An arginine on a short helix marks one side of this site on a DUF192 domain-containing protein from Actinomycetota. On the other side, strands display a tryptophan, a leucine and a valine. The binder is an antibody Fv modelled across both.

Target sequence: MAWLLRDEKVLATLEVAETFRARSRGLLGRDTIEGAILLRPARQVHSFGMRFPIDVAFCTSALVVRRMVTLRPGRITRPSVRCRCVIEAEAGAFARWELRVGDQLEIQA

Starting design: VH: QVQLVQSGAEVKKPGASVKVSCKAFGYTFSLFYIHWVRQAPGQGLEWVGWILPEDGRTNYAQKFQGRVTMTRDTSISTAYMELSRLRSDDTAVYYCARSLEPYLPFDIWGQGTMVTVSS VL: DIQMTQSPSSVSASVGDRVTIACRASESIEKILNWYQQRPGKAPQLLIYAASFLESGVPSRFSGSGSGTDFTLTINSLQPEDFATYYCQQTKGSTKTFGGGTKLEIK

In silico complex, binder last:
């Protein structure tokens, strides 16, 4: 387990999914999401099999936010070709964090 | 300056209800969870529940379910906790506190509201 | 609900001492543990969150450690202003629970 930060302040707990198996289990097989999940590498996500909406941020490899979307159940995003990872959280979390395109995020183990 | 300011002390009889207010200053009220925590005289801290002012969702400790109602008025940046069917063991200082997420710490606390329940 | 057991319930120590307070969870809470200081007649104040992160403005003589079920708060070089009661809190569960508190008295 890791921590997701902005400007040295913790925004959320962070589960990092970097292996093929961990990335495949990101959204799938979960009934709820608490904290944040980092999918790396990733440029596209889907919500098939989910029962609730999620907030999705597409980030560069340096964790700069490029695009954000709220993804309803049973949907798939278009690919974000300039992105290397994806951060997922419950719908509404990004608004609470006041997350914006251009924000520099950090991970701490 | 970020702060939470609570309503004044209350004295109630058993069986009555009390409604404590918590007004937020210096931050976007709707975006932070508001928790309620109580402390009986000489005792420790006991979590009562939280409300998310943005949408009004609540989560109550099981001990208080059926007796507590948490509400808010976002137009005046104020959260409320109402506790009904009061008993003498509900005598406590009631605090509000905020957190960015339910699993994150309570970084700002109100000054507390003493509620005394006695015959 | 996740129960939090805090020990000792009270401790007396001298200025300059190192004090360690323990907190145990009834099940794994990973690192989702906070520490608060409460001075007499005051609201609690956040000291440490995420088991080991120091809140802004908290003196560096305070530190936290632990993961899973066992956690400690350490105060190095105890100061007179550290007279207070200390609470741990887990926030991993849907119900947020506190330890019973440790009253620190300065000799």

All structures and binding changes here come from computational predictions, not measurements. Antibody residues carry a VH or VL label, unlabelled residues belong to the target, and numbering runs sequentially along each chain. Each step mutates the parent, meaning the best design so far.

Step 1. Which binds more tightly, the starting design or a variant with VL I32F and VL E55Q?

Prediction: The starting design, by far. VL Ile32, in CDR-L1, rests against Met1, Trp3 and Thr13, while VL Glu55, in CDR-L2, has no lasting contact. The variant cannot be placed reliably on the target, so the contacts do not say which mutation is responsible.

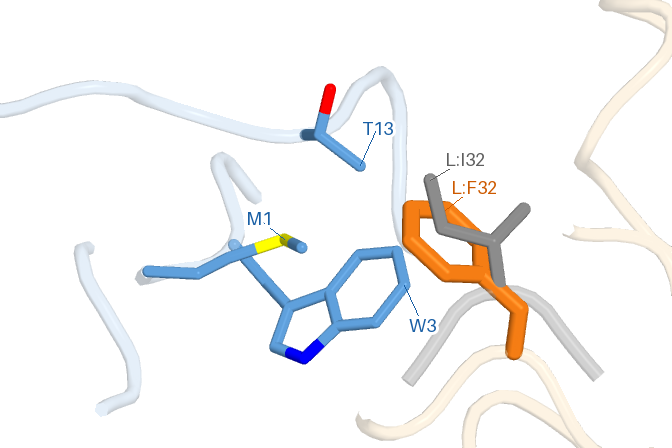
VL I32F beside Met1, Trp3 and Thr13, with the old side chain in gray, the new one in orange and target residues in blue. Dashes in these pictures mark polar contacts in a single prediction; only those that persist from model to model count as bonds in the text.

Step 2. Up, down or flat: where does binding go after VL F53Q?

Prediction: Sharply down. VL Phe53, in CDR-L2, lies against Leu5, Val10 and Gln108 on the strands. With glutamine, no convincing bound arrangement emerges. A polar amide is probably a poor cover for this largely greasy patch.

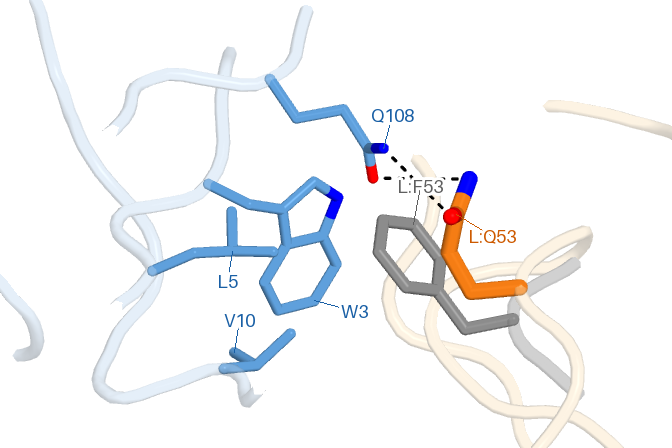
VL F53Q with Trp3, Leu5, Val10 and Gln108.

Step 3. How does the combination of VH E54L, VH F106Y, VL I32F and VL E55Q rank against the parent?

Prediction: It appears much stronger, and becomes the parent. VL Phe32 meets Trp3 and Thr13 but gives up Met1, and VH Tyr103 gains a hydrogen bond to the Thr13 backbone. The other three new residues make no steady contact, although the old VH Glu54 grazed Arg96.

The same VL pair fares badly in step 1, so one or both VH mutations, in CDR-H2 and CDR-H3, make the difference, perhaps by changing how the loops sit.

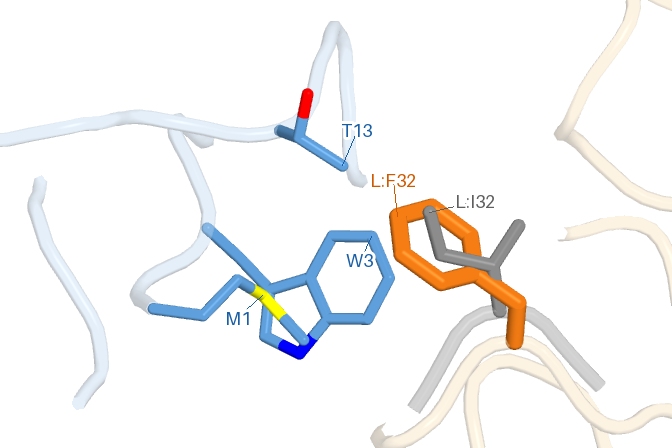
VL I32F with Met1, Trp3 and Thr13.

Step 4. Should VH E101Y, VH Y103F, VL A50Q and VL F53A together count as an upgrade or a downgrade?

Prediction: A large downgrade. In the parent, VH Glu101 forms a salt bridge with Arg96 and a hydrogen bond with Trp97, VH Tyr103 bonds to Thr13, and VL Ala50 and VL Phe53 both touch Trp3. The variant has no dependable pose. Losing the VL Phe53 ring plausibly contributes, but no single mutation can be blamed.

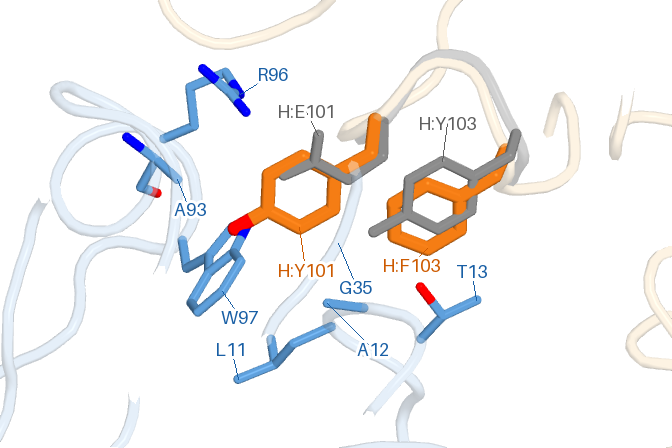
VH E101Y and VH Y103F, laid onto the parent's pose, near Ala12, Thr13, Arg96 and Trp97.

Step 5. Is binding preserved, improved or reduced following VH Y33L?

Prediction: Greatly reduced. VH Tyr33, in CDR-H1, leans on Arg96, whereas leucine keeps no regular contact. Aromatic rings pair well with arginine's flat, charged tip, which may be what leucine cannot reproduce.

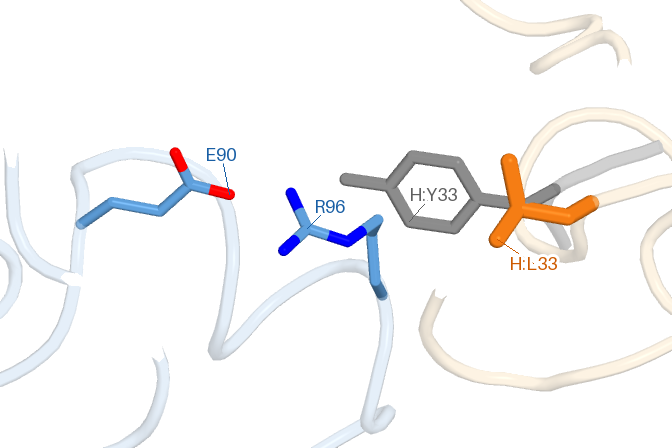
VH Y33L near Glu90 and Arg96.

Step 6. Compare the parent with a variant carrying VH L31R, VH L100K, VL Y49I and VL A50F: which binds more tightly?

Prediction: The parent, by a wide margin. Both VH leucines touch Arg96, VL Tyr49 touches Val10, and VL Ala50 sits against Trp3. The variant finds no clear placement. Two new positive charges may repel Arg96, and phenylalanine may crowd Trp3, though these effects are not separated.

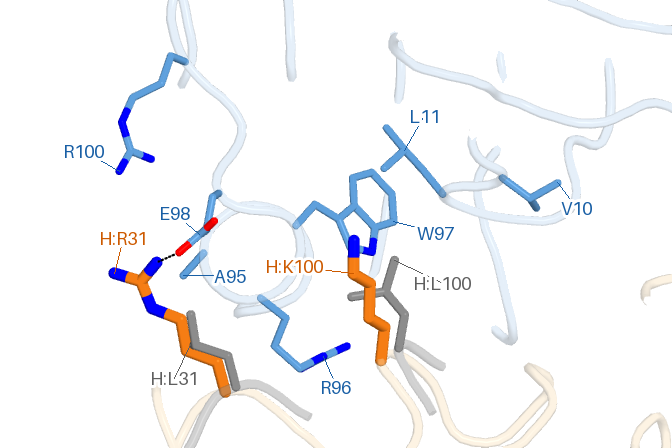
VH L31R and VH L100K around Leu11, Ala95, Arg96 and Trp97.

Step 7. Does binding go up, go down or stay flat after VH Y33D?

Prediction: Far down. An acid near Arg96 might sound attractive, but it replaces the ring that touches that arginine, and the modelled complex becomes uncertain. Together with step 5, this suggests that tyrosine's reach and flat face matter here.

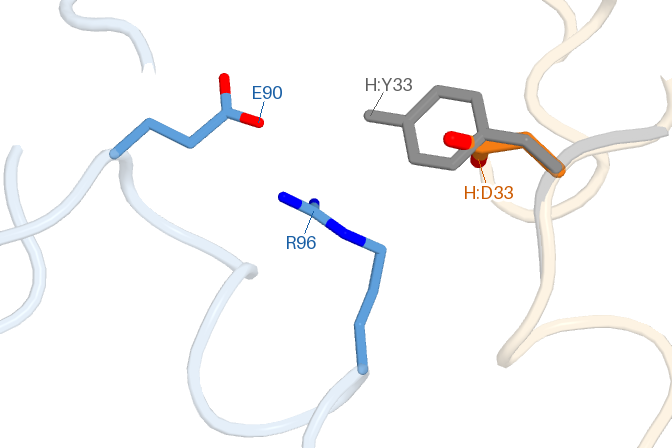
VH Y33D, laid onto the parent's pose, with Glu90 and Arg96.

Step 8. Rank VL T95D against the parent: which binds more strongly?

Prediction: The variant appears stronger, and is carried forward. Neither threonine nor aspartate at this CDR-L3 position holds a steady contact with the target, so the contacts leave the gain unexplained.

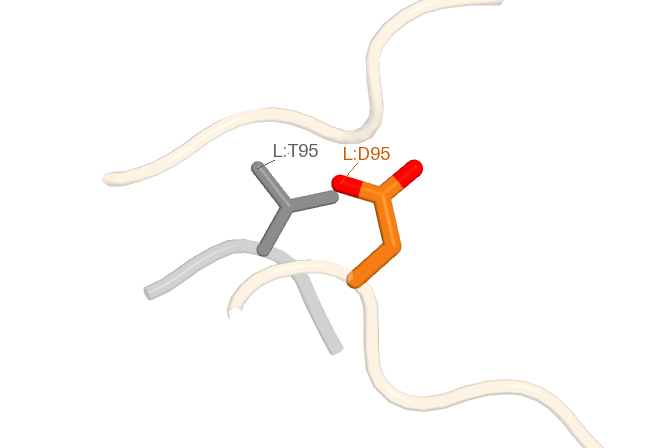
VL T95D, with no target residue close enough to draw.

Step 9. Is VL F53I an upgrade, a downgrade or a lateral move?

Prediction: A downgrade. VL Phe53 covers Leu5 and Val10, while isoleucine only brushes Glu8, Val10 and Gln108. Being hydrophobic seems insufficient: the patch appears to suit a broad ring.

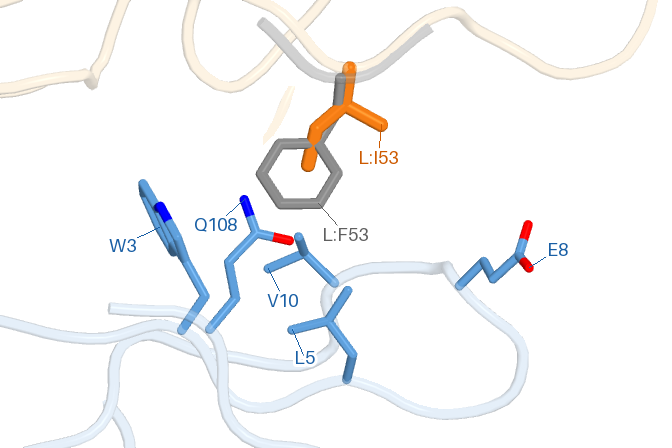
VL F53I with Trp3, Leu5, Glu8, Val10 and Gln108.

Step 10. Does VH Y103H preserve, improve or reduce binding?

Prediction: It reduces binding heavily. VH Tyr103, in CDR-H3, lies along Ala12, Thr13 and Glu34 and bonds to the Thr13 backbone. Histidine offers only a hydrogen bond to Glu34. Some packing appears elsewhere, but VH Glu101 loses its salt bridge to Arg96 and VH Leu100 leaves Trp97. The smaller ring probably lets the loop shift.

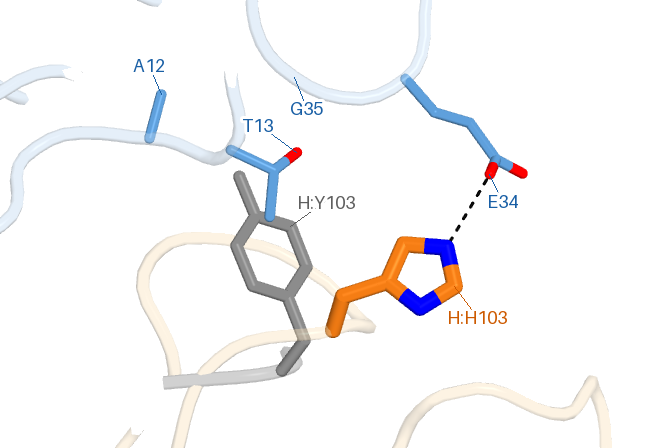
VH Y103H with Ala12, Thr13, Glu34 and Gly35.

Step 11. Which holds the target more tightly, the VH D55T variant or the parent?

Prediction: Neither; they look equivalent, and the parent stays. This CDR-H2 position has no persistent contact with either side chain, which fits the lack of change.

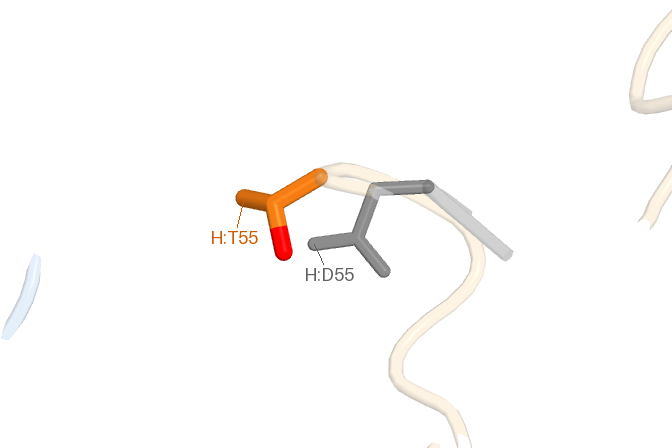
VH D55T, with no target residue within drawing range.

Step 12. Up, down or flat: how is binding after VH Y103T and VL Y49S?

Prediction: Steeply down. Two rings disappear, one from Ala12, Thr13 and Glu34, the other, a VL framework residue, from Val10. No trustworthy pose remains. Small hydroxyl-bearing side chains probably cannot fill the same space, though each mutation's share is unknown.

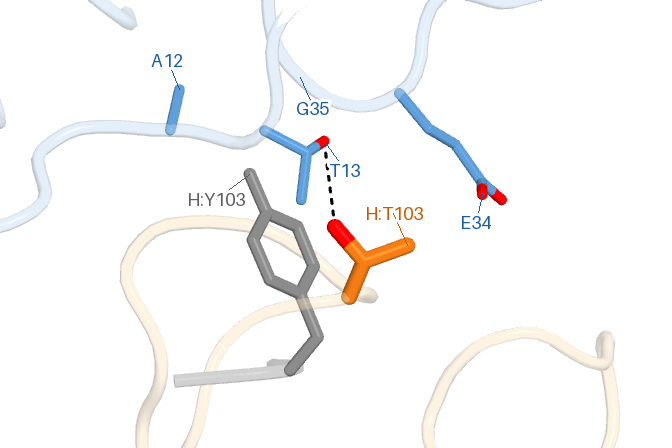
VH Y103T with Ala12, Thr13, Glu34 and Gly35.

Step 13. Where does VH L100E with VH E101Y rank against the parent?

Prediction: It appears stronger, and becomes the parent. VH Leu100 had packed against Leu11, Arg96 and Trp97. Glutamate there keeps the backbone hydrogen bond to Arg96 and forms salt bridges with both Lys9 and Arg96. VH Glu101 had also bridged to Arg96, but sat close to the like-charged Glu90. Tyrosine instead hydrogen-bonds to both, and also nestles against Ala12, Glu34, Gly35 and Trp97. In CDR-H1, VH Leu31 gains a backbone hydrogen bond to Arg96 and VH Phe32 comes against it.

In effect, the negative charge moves one place along CDR-H3, apparently into friendlier surroundings. The credit belongs to the pair.

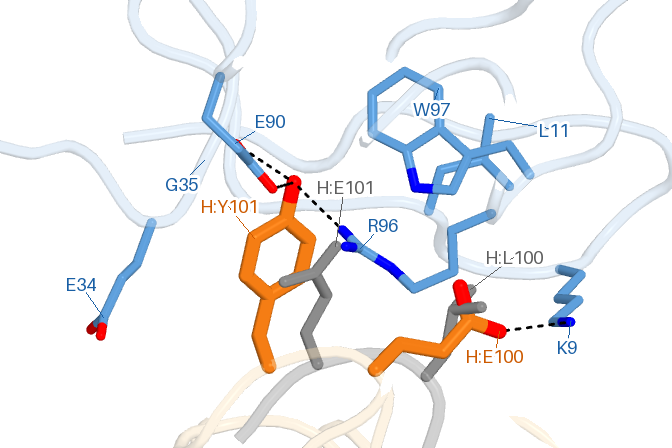
VH L100E and VH E101Y with Lys9, Glu34, Glu90, Arg96 and Trp97.

Step 14. Should VL F53T be considered an upgrade or a downgrade?

Prediction: A downgrade. The VL Phe53 ring spans Trp3, Leu5, Val10 and Gln108, whereas threonine merely grazes Glu8. A new contact between VH Arg57 and Thr32 does not make up for it. Once again, lost coverage of the strands is the likely cost.

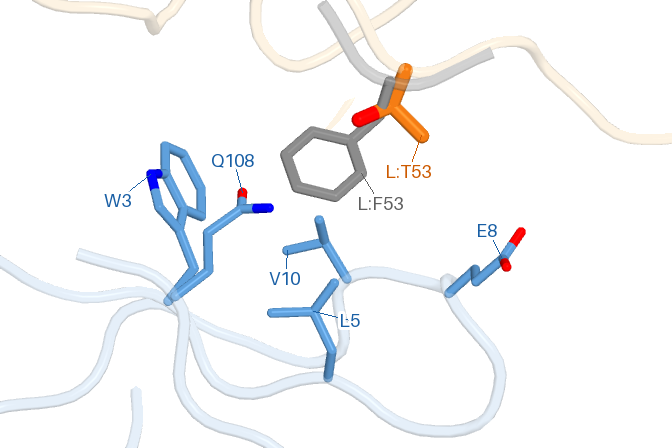
VL F53T with Trp3, Leu5, Glu8, Val10 and Gln108.

Step 15. Following VH F32Y, is binding preserved, improved or reduced?

Prediction: Preserved, and the parent is kept. Both rings rest on Arg96, and the added hydroxyl shows no new interaction.

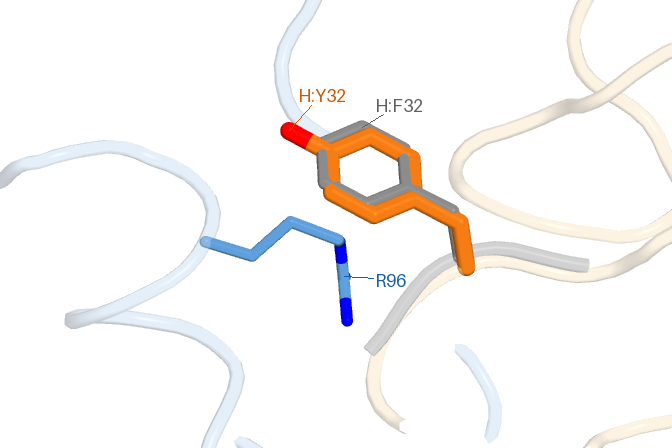
VH F32Y beside Arg96.

Step 16. Set VH F32W, VH Y101S, VL F32M and VL Y49W against the parent: which design binds more tightly?

Prediction: The parent, by far. These four rings reach across the site, from Arg96 and Glu90 to Trp3 and Val10, and changing them leaves the pose unresolved. Shrinking the well-connected VH Tyr101 is a plausible cause, but it is not isolated.

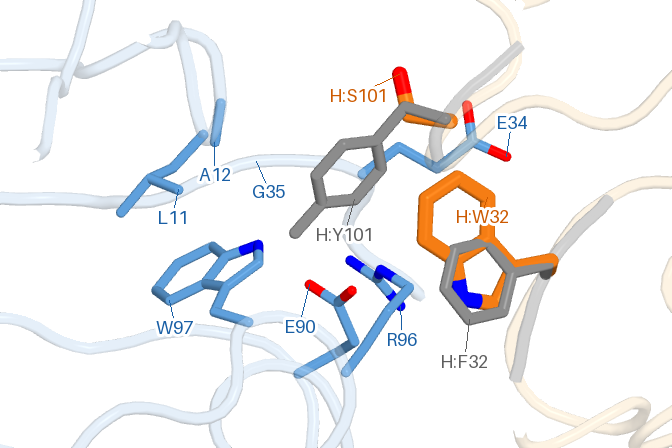
VH Y101S and VH F32W, laid onto the parent's pose, near Glu34, Glu90, Arg96 and Trp97.

Step 17. Is binding up, down or flat after VH L31M and VH Y101V?

Prediction: Far down. VH Leu31 sits against Ala95 and Arg96, but methionine only skims them and Gly92. Valine loses the packing and hydrogen bonds of VH Tyr101 and hardly reaches Arg96. VH Glu100 also loses its salt bridge to Arg96, suggesting that the surrounding packing holds that bridge in place.

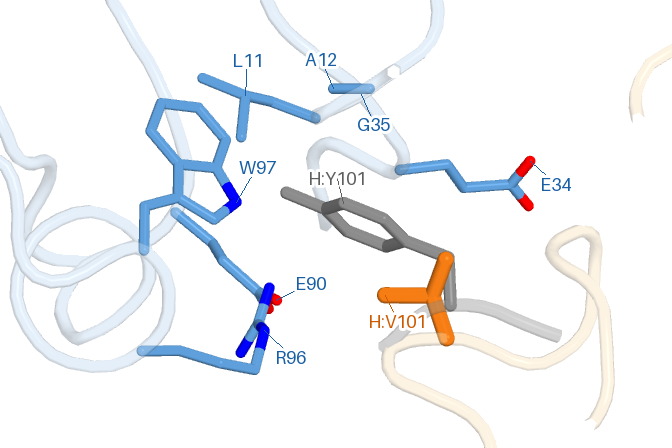
VH Y101V with Ala12, Glu34, Glu90, Arg96 and Trp97.

The best design is the one from step 13, predicted to bind far better than the start, with a confidently modelled interface. It carries VH E54L, L100E, E101Y and F106Y, plus VL I32F, E55Q and T95D.

Final design: VH: QVQLVQSGAEVKKPGASVKVSCKAFGYTFSLFYIHWVRQAPGQGLEWVGWILPLDGRTNYAQKFQGRVTMTRDTSISTAYMELSRLRSDDTAVYYCARSEYPYLPYDIWGQGTMVTVSS VL: DIQMTQSPSSVSASVGDRVTIACRASESIEKFLNWYQQRPGKAPQLLIYAASFLQSGVPSRFSGSGSGTDFTLTINSLQPEDFATYYCQQTKGSDKTFGGGTKLEIK

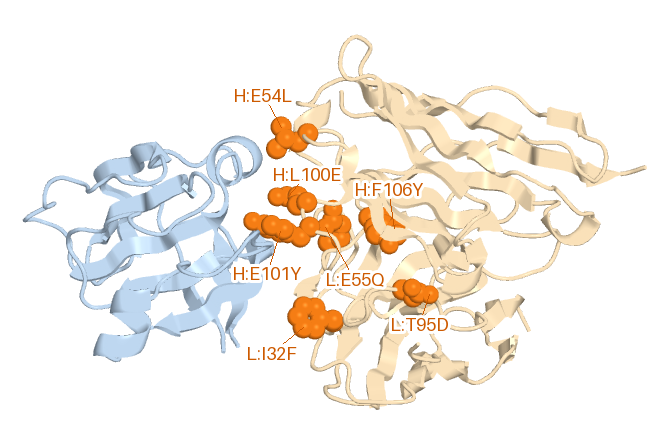
The final complex, with the target in pale blue, the binder in pale orange and side chains that differ from the start as orange spheres.

So what does this target want? At the helix, the predictions favor surrounding Arg96: leucine at VH 31, phenylalanine or tyrosine at VH 32, and glutamate at VH 100 paired with a tyrosine at VH 101 that also bonds to Glu90. They prefer tyrosine at VH 33 to leucine or aspartate, although it is not among the final contacts. Along the strands, they favor broad rings, most clearly tyrosine at VH 103 over Ala12 and Thr13, and phenylalanine at VL 53 over Leu5 and Val10. VL Phe32, VL Tyr49 and the small VL Ala50 complete that surface, though they are only ever changed in combination.

The predictions argue against swapping the rings at VH 33, VH 103 and VL 53 for smaller or more polar side chains and, more tentatively, against placing positive charge near Arg96. They also show that residues with no steady contact can matter, so a mutation is best judged in the design that will carry it.